Client: What chemical problem does this site pose?

Consultant: On this Flavobacteriales 2Fe-2S ferredoxin-type domain, a binder must satisfy the backbone of two strands, Met1 to Leu4 and Met74 to Asn77, while covering hydrophobic side chains and accommodating acidic Asp22 and Asp79. The structures and binding outcomes discussed here are all predictions, not measurements.

Client: The binder is an antibody Fv.

Target: MHHLSVKEDESILDAALDAGIDAPYSCQGGVCATCMAKVIDGAAKLTKNMVLTDSEIADGMILTCQAHPITPTMIINYDDI

Starting design: VH: QVQLVQSGAEVKKPGSSVKVSCKASGGTLSTSAVSWVRQAPGQGLEWMGWIKPFRGTTNYAQKFQGRVIITADESSNTAYMELNSLKSEDTAVYYCAKGSGFIIITDNPGSFSPLDIWGQGTMVTVSS VL: DIVLTQTPLSLPVSLGDQASISCRSSQSLLDSYGNSLLHWYLQKPGQSPKLLIYKVSDRFSGVPDRFSGSGSGTDFTLKISRVEAEDLGVYFCSQSDEDLRFTFGAGTKLELK

Predicted structure:
């Protein structure tokens, strides 16, 4: 597990990679699901989403390459996707 | 929850090699490094090395550098540890272990990855 | 490499006793964020190790509050306020550095008198 700060102008994925986390990605453009994770607590907004359905978003799925936190804290899980 | 299931016990002759598998289920293998830790009978735990599965980078303990090869296959969600030039003192239970893929976003950052997910262990016996 | 020295190596107890296990590091375990990266594991007979406490004092999920960890820098302690039968086994302290390299103490066997 990792504790991570996310700057206002970077995605969750960008912050994870800067911290040395082996986070998966491919397109970084919201057109694939490789960077997907599940939100356990808190919320994020997605800049672009060409992949996740409304049902998946309701279940807490995000694309970390496009996700920016909108709550002061969040918990996400890459293992539960 | 991610679970790690290892291949079965092996009996090997000195000078041979062993390759132990570690398959993840209930989640992906990546985001946290997969470590290999061994325990000789009646002894303590000894970290051997890790792999970051998505990028394929490795880090080996000095004691095992040159004898251990750790690999991962993302398509099968499996990590492997191969130990070459086996000796009787390599008789041990071999564990794969990893940290969880949880990320906590907070204003108090810190990188720490304790091993909270362990495989069941694989007994490797080296005897002549 | 960092050496972790556990004392005692064997700790005979009666059920209900308080138990205390020491772990001393050959060098400071403080990371660049001010955290001491010292963890505690329990290995029960015939089982894989299980994480009890991480980052000195943080109990892992499901770990009873009779387990507590303390210390900083080089000296660390695990305490069990009231030993139960399920607590018997071998306790390992462990460190991880910022490169995720691990070392373990030799272990402390908690066993009945």
């Amino acid at each position: 597990m990792h504790h991570l700060s996310v700057k206002e102008d970077e995605s969750i994925l960008d912050a994870a990679l800067d911290a040395g986390i082996d986070a998966p990605y491919s397109c970084q453009g919201g057109v694939c699901a490789t960077c997907m994770a599940k939100v356990i607590d808190g919320a994020a907004k997605l800049t672009k989403n060409m992949v996740l359905t409304d049902s998946e978003i309701a279940d807490g799925m995000i694309l970390t390459c496009q996700a920016h936190p909108i709550t002061p804290t969040m918990i996400i899980n890459y293992d539960d996707i | 929850q991610v679970q790690l299931v290892q291949s079965g016990a092996e009996v090997k002759k000195p000078g041979s090699s062993v390759k132990v598998s570690c398959k993840a289920s209930g989640g992906t293998l990546s985001t946290s490094a997969v470590s290999w830790v061994r325990q000789a009978p009646g002894q303590g735990l000894e970290w051997m090395g890790w792999i970051k599965p998505f990028r394929g980078t490795t880090n080996y303990a000095q004691k095992f550098q040159g004898r251990v090869i750790i690999t991962a296959d993302e398509s099968s969600n499996t990590a492997y540890m191969e130990l070459n030039s086996l000796k009787s003192e390599d008789t041990a239970v071999y564990y794969c272990a990893k940290g969880s893929g949880f990320i906590i976003i907070t204003d108090n950052p810190g990188s720490f990855s304790p091993l909270d997910i362990w495989g069941q262990g694989t007994m490797v016996t080296v005897s002549s | 490499d960092i050496v972790l020295t556990q004392t005692p190596l064997s700790l005979p107890v009666s059920l209900g006793d308080q138990a205390s296990i020491s772990c001393r590091s050959s060098q400071s375990l403080l990371d660049s964020y001010g955290n001491s990266l010292l963890h505690w594991y329990l290995q029960k007979p015939g089982q894989s190790p299980k994480l009890l406490i991480y980052k000195v004092s943080d109990r892992f999920s499901g770990v009873p509050d009779r387990f507590s960890g303390s210390g900083s820098g080089t000296d660390f302690t695990l305490k069990i306020s009231r030993v139960e039968a399920e607590d018997l086994g071998v306790y390992f302290c462990s460190q991880s550095d910022e490169d995720l390299r691990f070392t373990f103490g030799a272990g402390t066997k908690l066993e009945l008198k």

H: and L: mark the heavy and light chains, each numbered sequentially; unprefixed residues are the target's. Does the H:R55M plus H:N108E design lose predicted affinity?

Consultant: No, it gains, and becomes the parent sequence. In CDR-H2, methionine still lies against Asp22 but gives up arginine's salt bridge there and its hydrogen bond to Ala23. H:Glu108 in CDR-H3 only grazes the target, as asparagine did. The salt bridge seems dispensable, though neither edit can be credited alone.

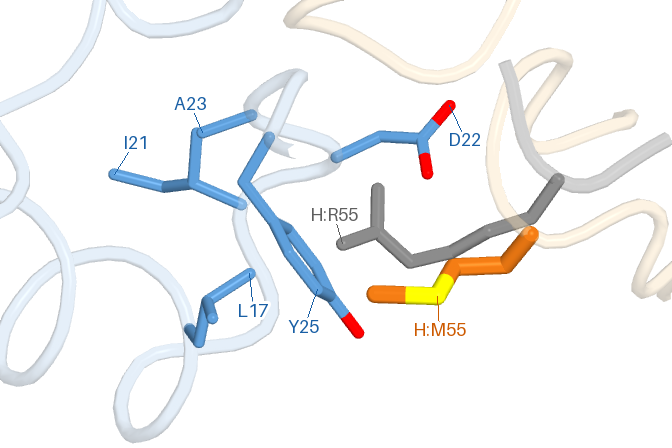
H:R55M near Asp22 and Ala23, with the old side chain gray, the new orange and target residues blue. Each close-up shows one of several predicted models, with close polar atoms joined by dashes; the text counts only contacts that most of the models share.

Client: Where does L:Y54H stand against the parent sequence in predicted binding?

Consultant: Behind it. This framework position touches Met1 and His3 with either ring, so the contacts don't explain the loss. Tyrosine's larger, less polar ring may cover them better.

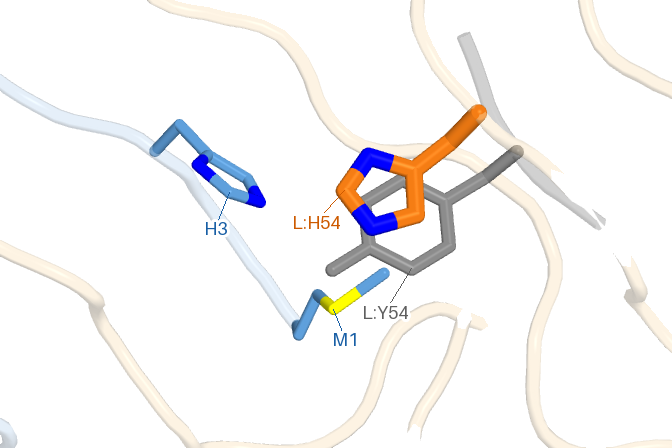
L:Y54H beside Met1 and His3.

Client: Does H:S30K with H:F112M sacrifice predicted strength?

Consultant: Yes, severely, and no reliable complex emerges. H:Ser30 in CDR-H1 only skims Asp22 and Pro24, whereas H:Phe112 in CDR-H3 rests on His3 and pairs with its backbone. Losing that ring is a plausible cause, but the lysine could also be responsible.

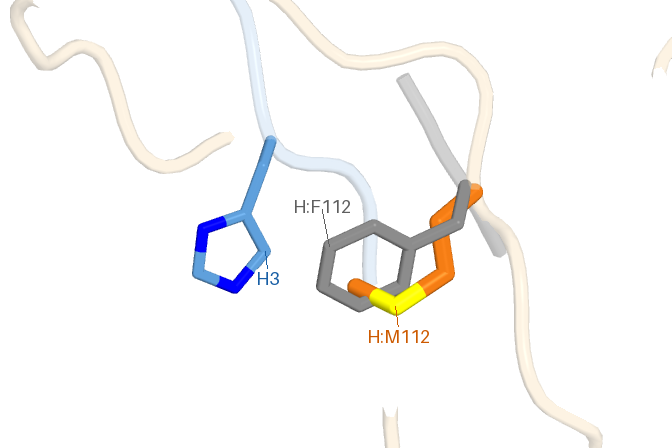
H:F112M beside His3.

Client: Is modelled binding preserved with H:M55D and H:T106L?

Consultant: No, it falls sharply, and the binder's placement becomes uncertain. Aspartate would face Asp22, inviting charge repulsion. Leucine replaces a beta-branched threonine, well suited to strand geometry, whose backbone pairs with Leu4. Either could hurt.

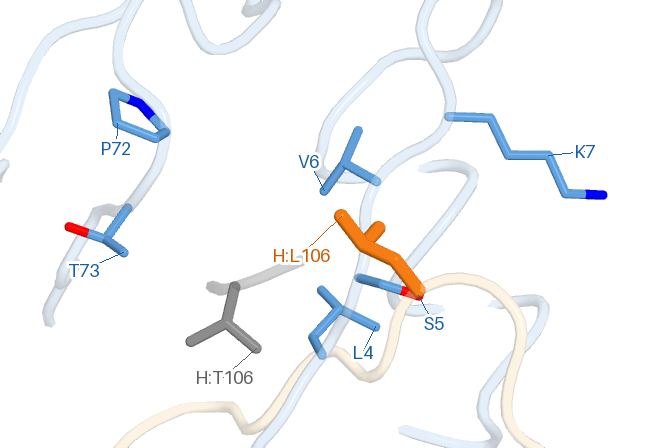
H:T106L overlaid on the parent's pose, near Leu4, Ser5 and Val6.

Client: Choose one label for H:S113N: beneficial, detrimental or neutral.

Consultant: Detrimental, by prediction. Like serine, asparagine at this CDR-H3 position hydrogen-bonds to His2 and the Met1 backbone. It also presses against Met1, and H:Asp116 loses its bond to that residue, which suggests crowding.

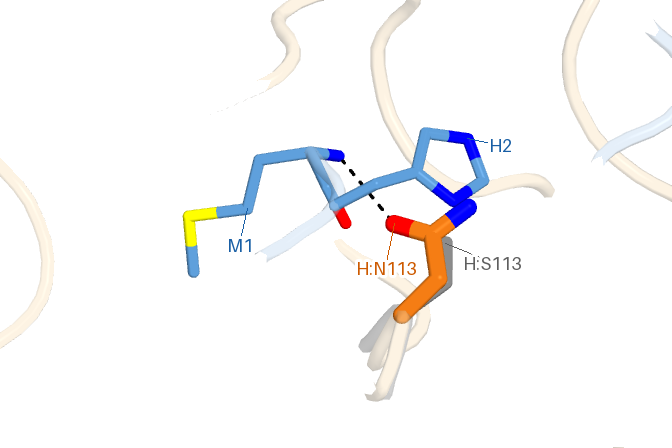
H:S113N beside Met1 and His2.

Client: Does H:G27S lose computed affinity?

Consultant: No, affinity is about the same. Serine in CDR-H1 hydrogen-bonds to Asp79, which glycine hardly reached, but such a bond may merely replace one to water. The edit is not kept.

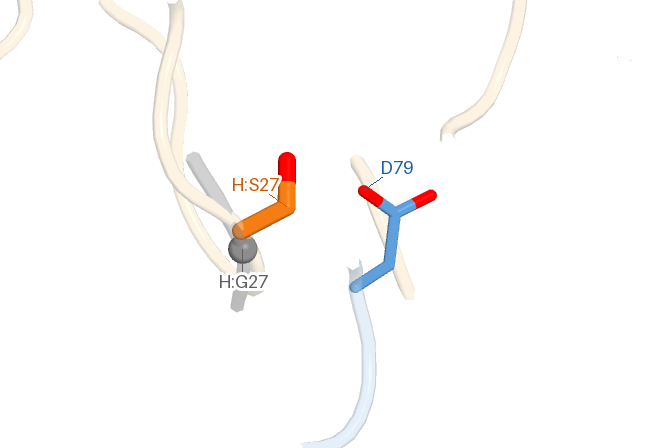
H:G27S beside Asp79.

Client: How does H:S30A with H:K52L compare with the parent sequence?

Consultant: Far behind in predicted binding, with no trustworthy arrangement. H:Lys52 in CDR-H2 donates a hydrogen bond to the Gly20 backbone and lies against Asp22. Leucine offers neither donor nor positive charge, making it the likelier culprit, although the more peripheral alanine is not tested alone.

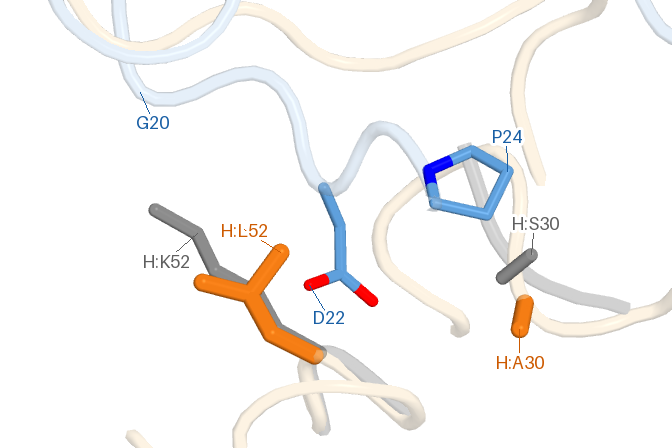
H:K52L and H:S30A overlaid on the parent's pose, near Gly20, Asp22 and Pro24.

Client: Does H:F102Q sacrifice modelled strength?

Consultant: No, strength improves, and the edit joins the parent sequence. In CDR-H3, glutamine keeps the backbone bond to His2 and the contacts with Met1 and Ile75, dropping the one with Asn77. H:Thr31 now reaches Pro24, and H:Ile105 reaches Leu4. A long, flexible side chain may let the loops settle better than a ring does.

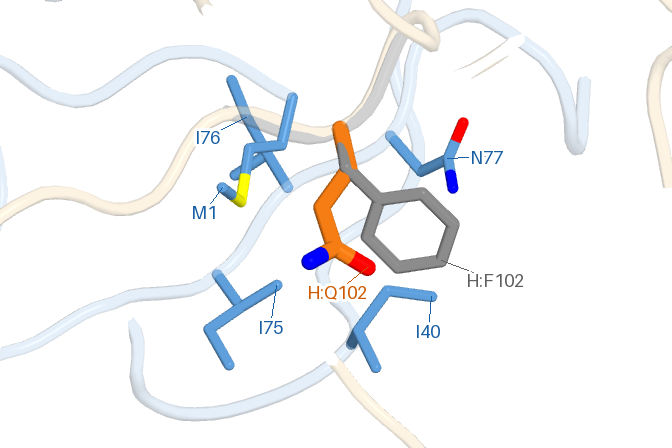
H:F102Q among Met1, Ile75 and Asn77.

Client: Is predicted binding preserved with H:Q102N and H:T106N?

Consultant: No, it's reduced. The asparagines add hydrogen bonds, to Asn77 and the Val6 backbone respectively, but the shorter H:Asn102 no longer covers Met1 or Ile75. In CDR-H1, bonds to His2 also disappear. The new bonds apparently don't repay these losses.

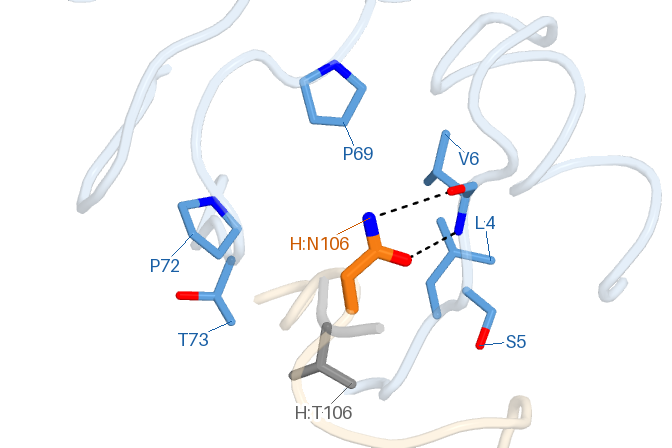
H:T106N near Leu4, Ser5 and Val6.

Client: Which label fits H:S32L with H:S113N?

Consultant: Strongly detrimental, in the prediction. Both serines hydrogen-bond to His2. Leucine in CDR-H1 can only lean on it, and H:Asn113 now scarcely reaches His2 or Met1. Since H:S113N alone cost less on an earlier parent sequence, leucine probably adds to the damage.

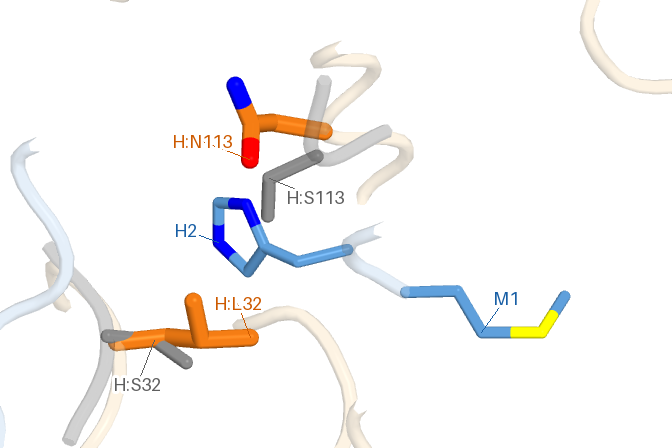
H:S113N and H:S32L around Met1 and His2.

Client: Does H:M55K lose predicted affinity?

Consultant: Yes, affinity is lost. Lysine keeps the backbone-mediated bond to Asp22, but loses methionine's close contact with it and forms no salt bridge. H:Thr31 also leaves Pro24 and His2. A nearby acid does not guarantee that a positive charge helps.

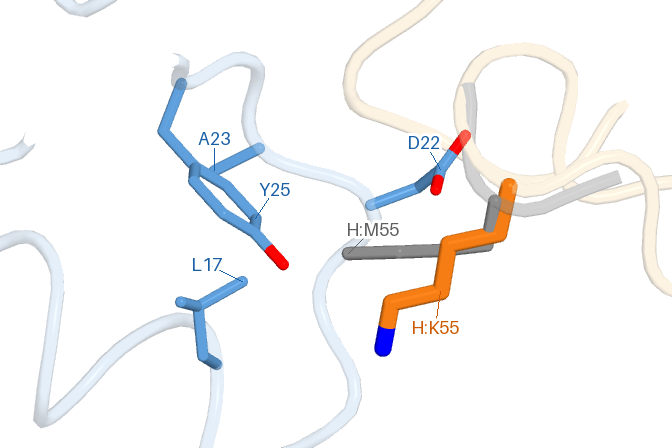
H:M55K near Asp22 and Ala23.

Client: Where does H:I103V with H:G110P stand in computed binding?

Consultant: Behind the parent sequence. Both are in CDR-H3. Valine retains isoleucine's partners, His2, Leu4, Ile21, Ile76 and Tyr78, but may fill that pocket less fully. Proline, like glycine, hardly meets the target, yet could constrain the loop; H:Ser100 loses its backbone pairing with Met1.

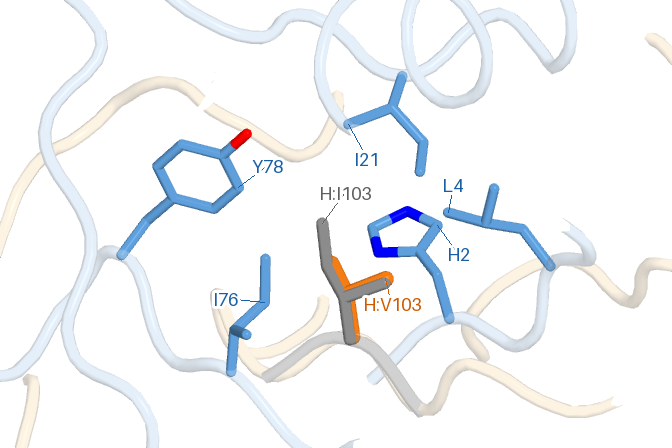
H:I103V among Leu4, Ile21, Ile76 and Tyr78.

Client: Does H:D107W with H:S111Y sacrifice predicted strength?

Consultant: Yes, it does. In CDR-H3, tryptophan stays as marginal as aspartate near Ser5 and Pro72. Tyrosine reaches much further than serine, bonding to His2 and touching Ala19 and Ile21, while H:Ile105 loses Leu4. The added bulk may disturb the existing fit.

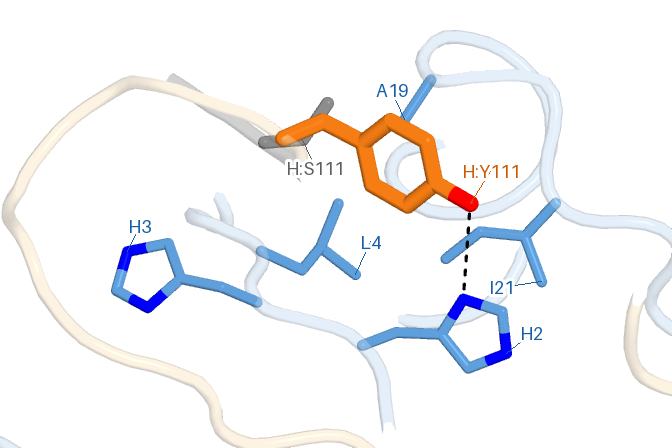
H:S111Y near His2, Ala19 and Ile21.

Client: Is modelled binding preserved with H:G101N and H:P114A?

Consultant: Preserved and improved, so both CDR-H3 edits enter the parent sequence. H:Asn101 keeps glycine's backbone pairing with Tyr78 and engages Asp79 with its side chain. Alanine has the backbone NH that proline lacks, and now pairs with Met1. Either or both could explain the gain, which comes although H:Thr31 and H:Ser32 lose their bonds to His2.

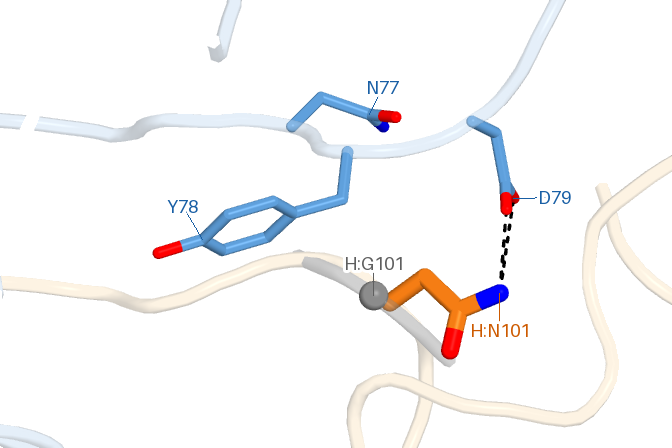
H:G101N beside Tyr78 and Asp79.

Client: And your label for H:G110N?

Consultant: Predicted to be strongly detrimental. Glycine's backbone bonds to Ser5; asparagine instead pairs with His3 and rests against it, and H:Thr31 slips off Pro24. This part of the loop may need glycine's conformational freedom, consistent with the earlier proline design.

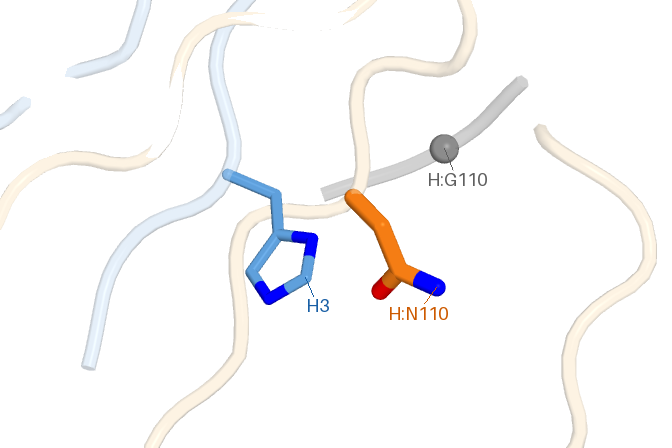
H:G110N beside His3, with the old binder overlaid on the new pose.

Client: Does H:I104T with H:S111P lose computed affinity?

Consultant: Yes, it binds more weakly in the model. Threonine keeps the backbone bonds to His2 and Leu4 and the contact with His3, but is less hydrophobic than isoleucine. Proline touches Leu4 and Ala19, but forfeits serine's bond to Ser5, and H:Gly110 loses its own. Those lost bonds are a plausible cause, though the edits aren't separated.

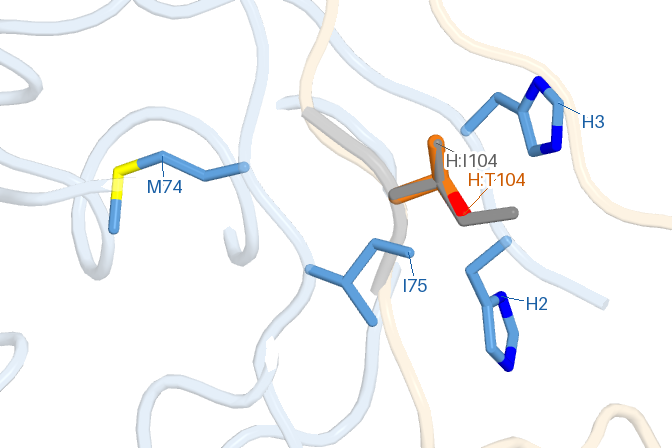
H:I104T near His2, His3 and Ile75.

Client: Which design is best overall?

Consultant: The one carrying H:R55M, H:G101N, H:F102Q, H:N108E and H:P114A. Its predicted binding is far better than the starting design's, and its interface is modelled with confidence.

Final design: VH: QVQLVQSGAEVKKPGSSVKVSCKASGGTLSTSAVSWVRQAPGQGLEWMGWIKPFMGTTNYAQKFQGRVIITADESSNTAYMELNSLKSEDTAVYYCAKGSNQIIITDEPGSFSALDIWGQGTMVTVSS VL: DIVLTQTPLSLPVSLGDQASISCRSSQSLLDSYGNSLLHWYLQKPGQSPKLLIYKVSDRFSGVPDRFSGSGSGTDFTLKISRVEAEDLGVYFCSQSDEDLRFTFGAGTKLELK

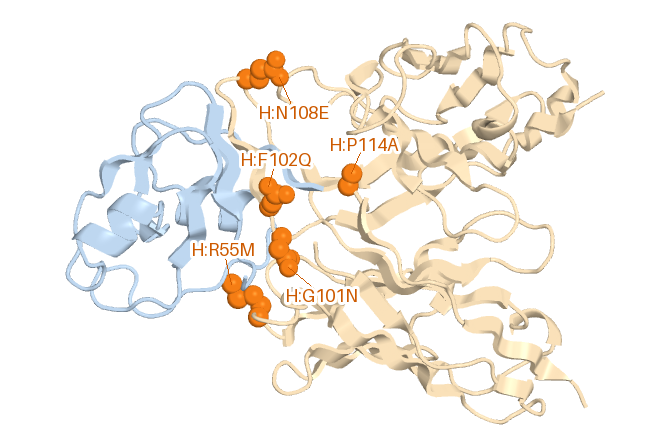
The final complex, with the target pale blue, the binder pale orange and side chains that differ from the start as orange spheres.

Client: What does this target want from a binder?

Consultant: The predictions favor a CDR-H3 whose backbone, from H:Ile103 to H:Thr106, pairs with both target strands. Hydrophobic side chains carry this core: H:Ile103 against Leu4, Ile21, Ile76 and Tyr78, and H:Ile105 against Leu4, Val6, Ile12 and Met74.

Around it, they favor glutamine at H:102, glycine at H:110, small serines at H:32, H:111 and H:113, and the rings of H:Phe112 and L:Tyr54 over Met1 and His3. H:Asn101 suits Asp79, H:Ala114 offers Met1 a free backbone NH, and H:Lys52 with neutral H:Met55 suits the Gly20 to Asp22 stretch. Preferences drawn from paired edits are less certain.

They argue against enlarging those serines, replacing H:Gly110, trimming the hydrophobic core, or adding hydrogen bonds and charges at the expense of an existing fit.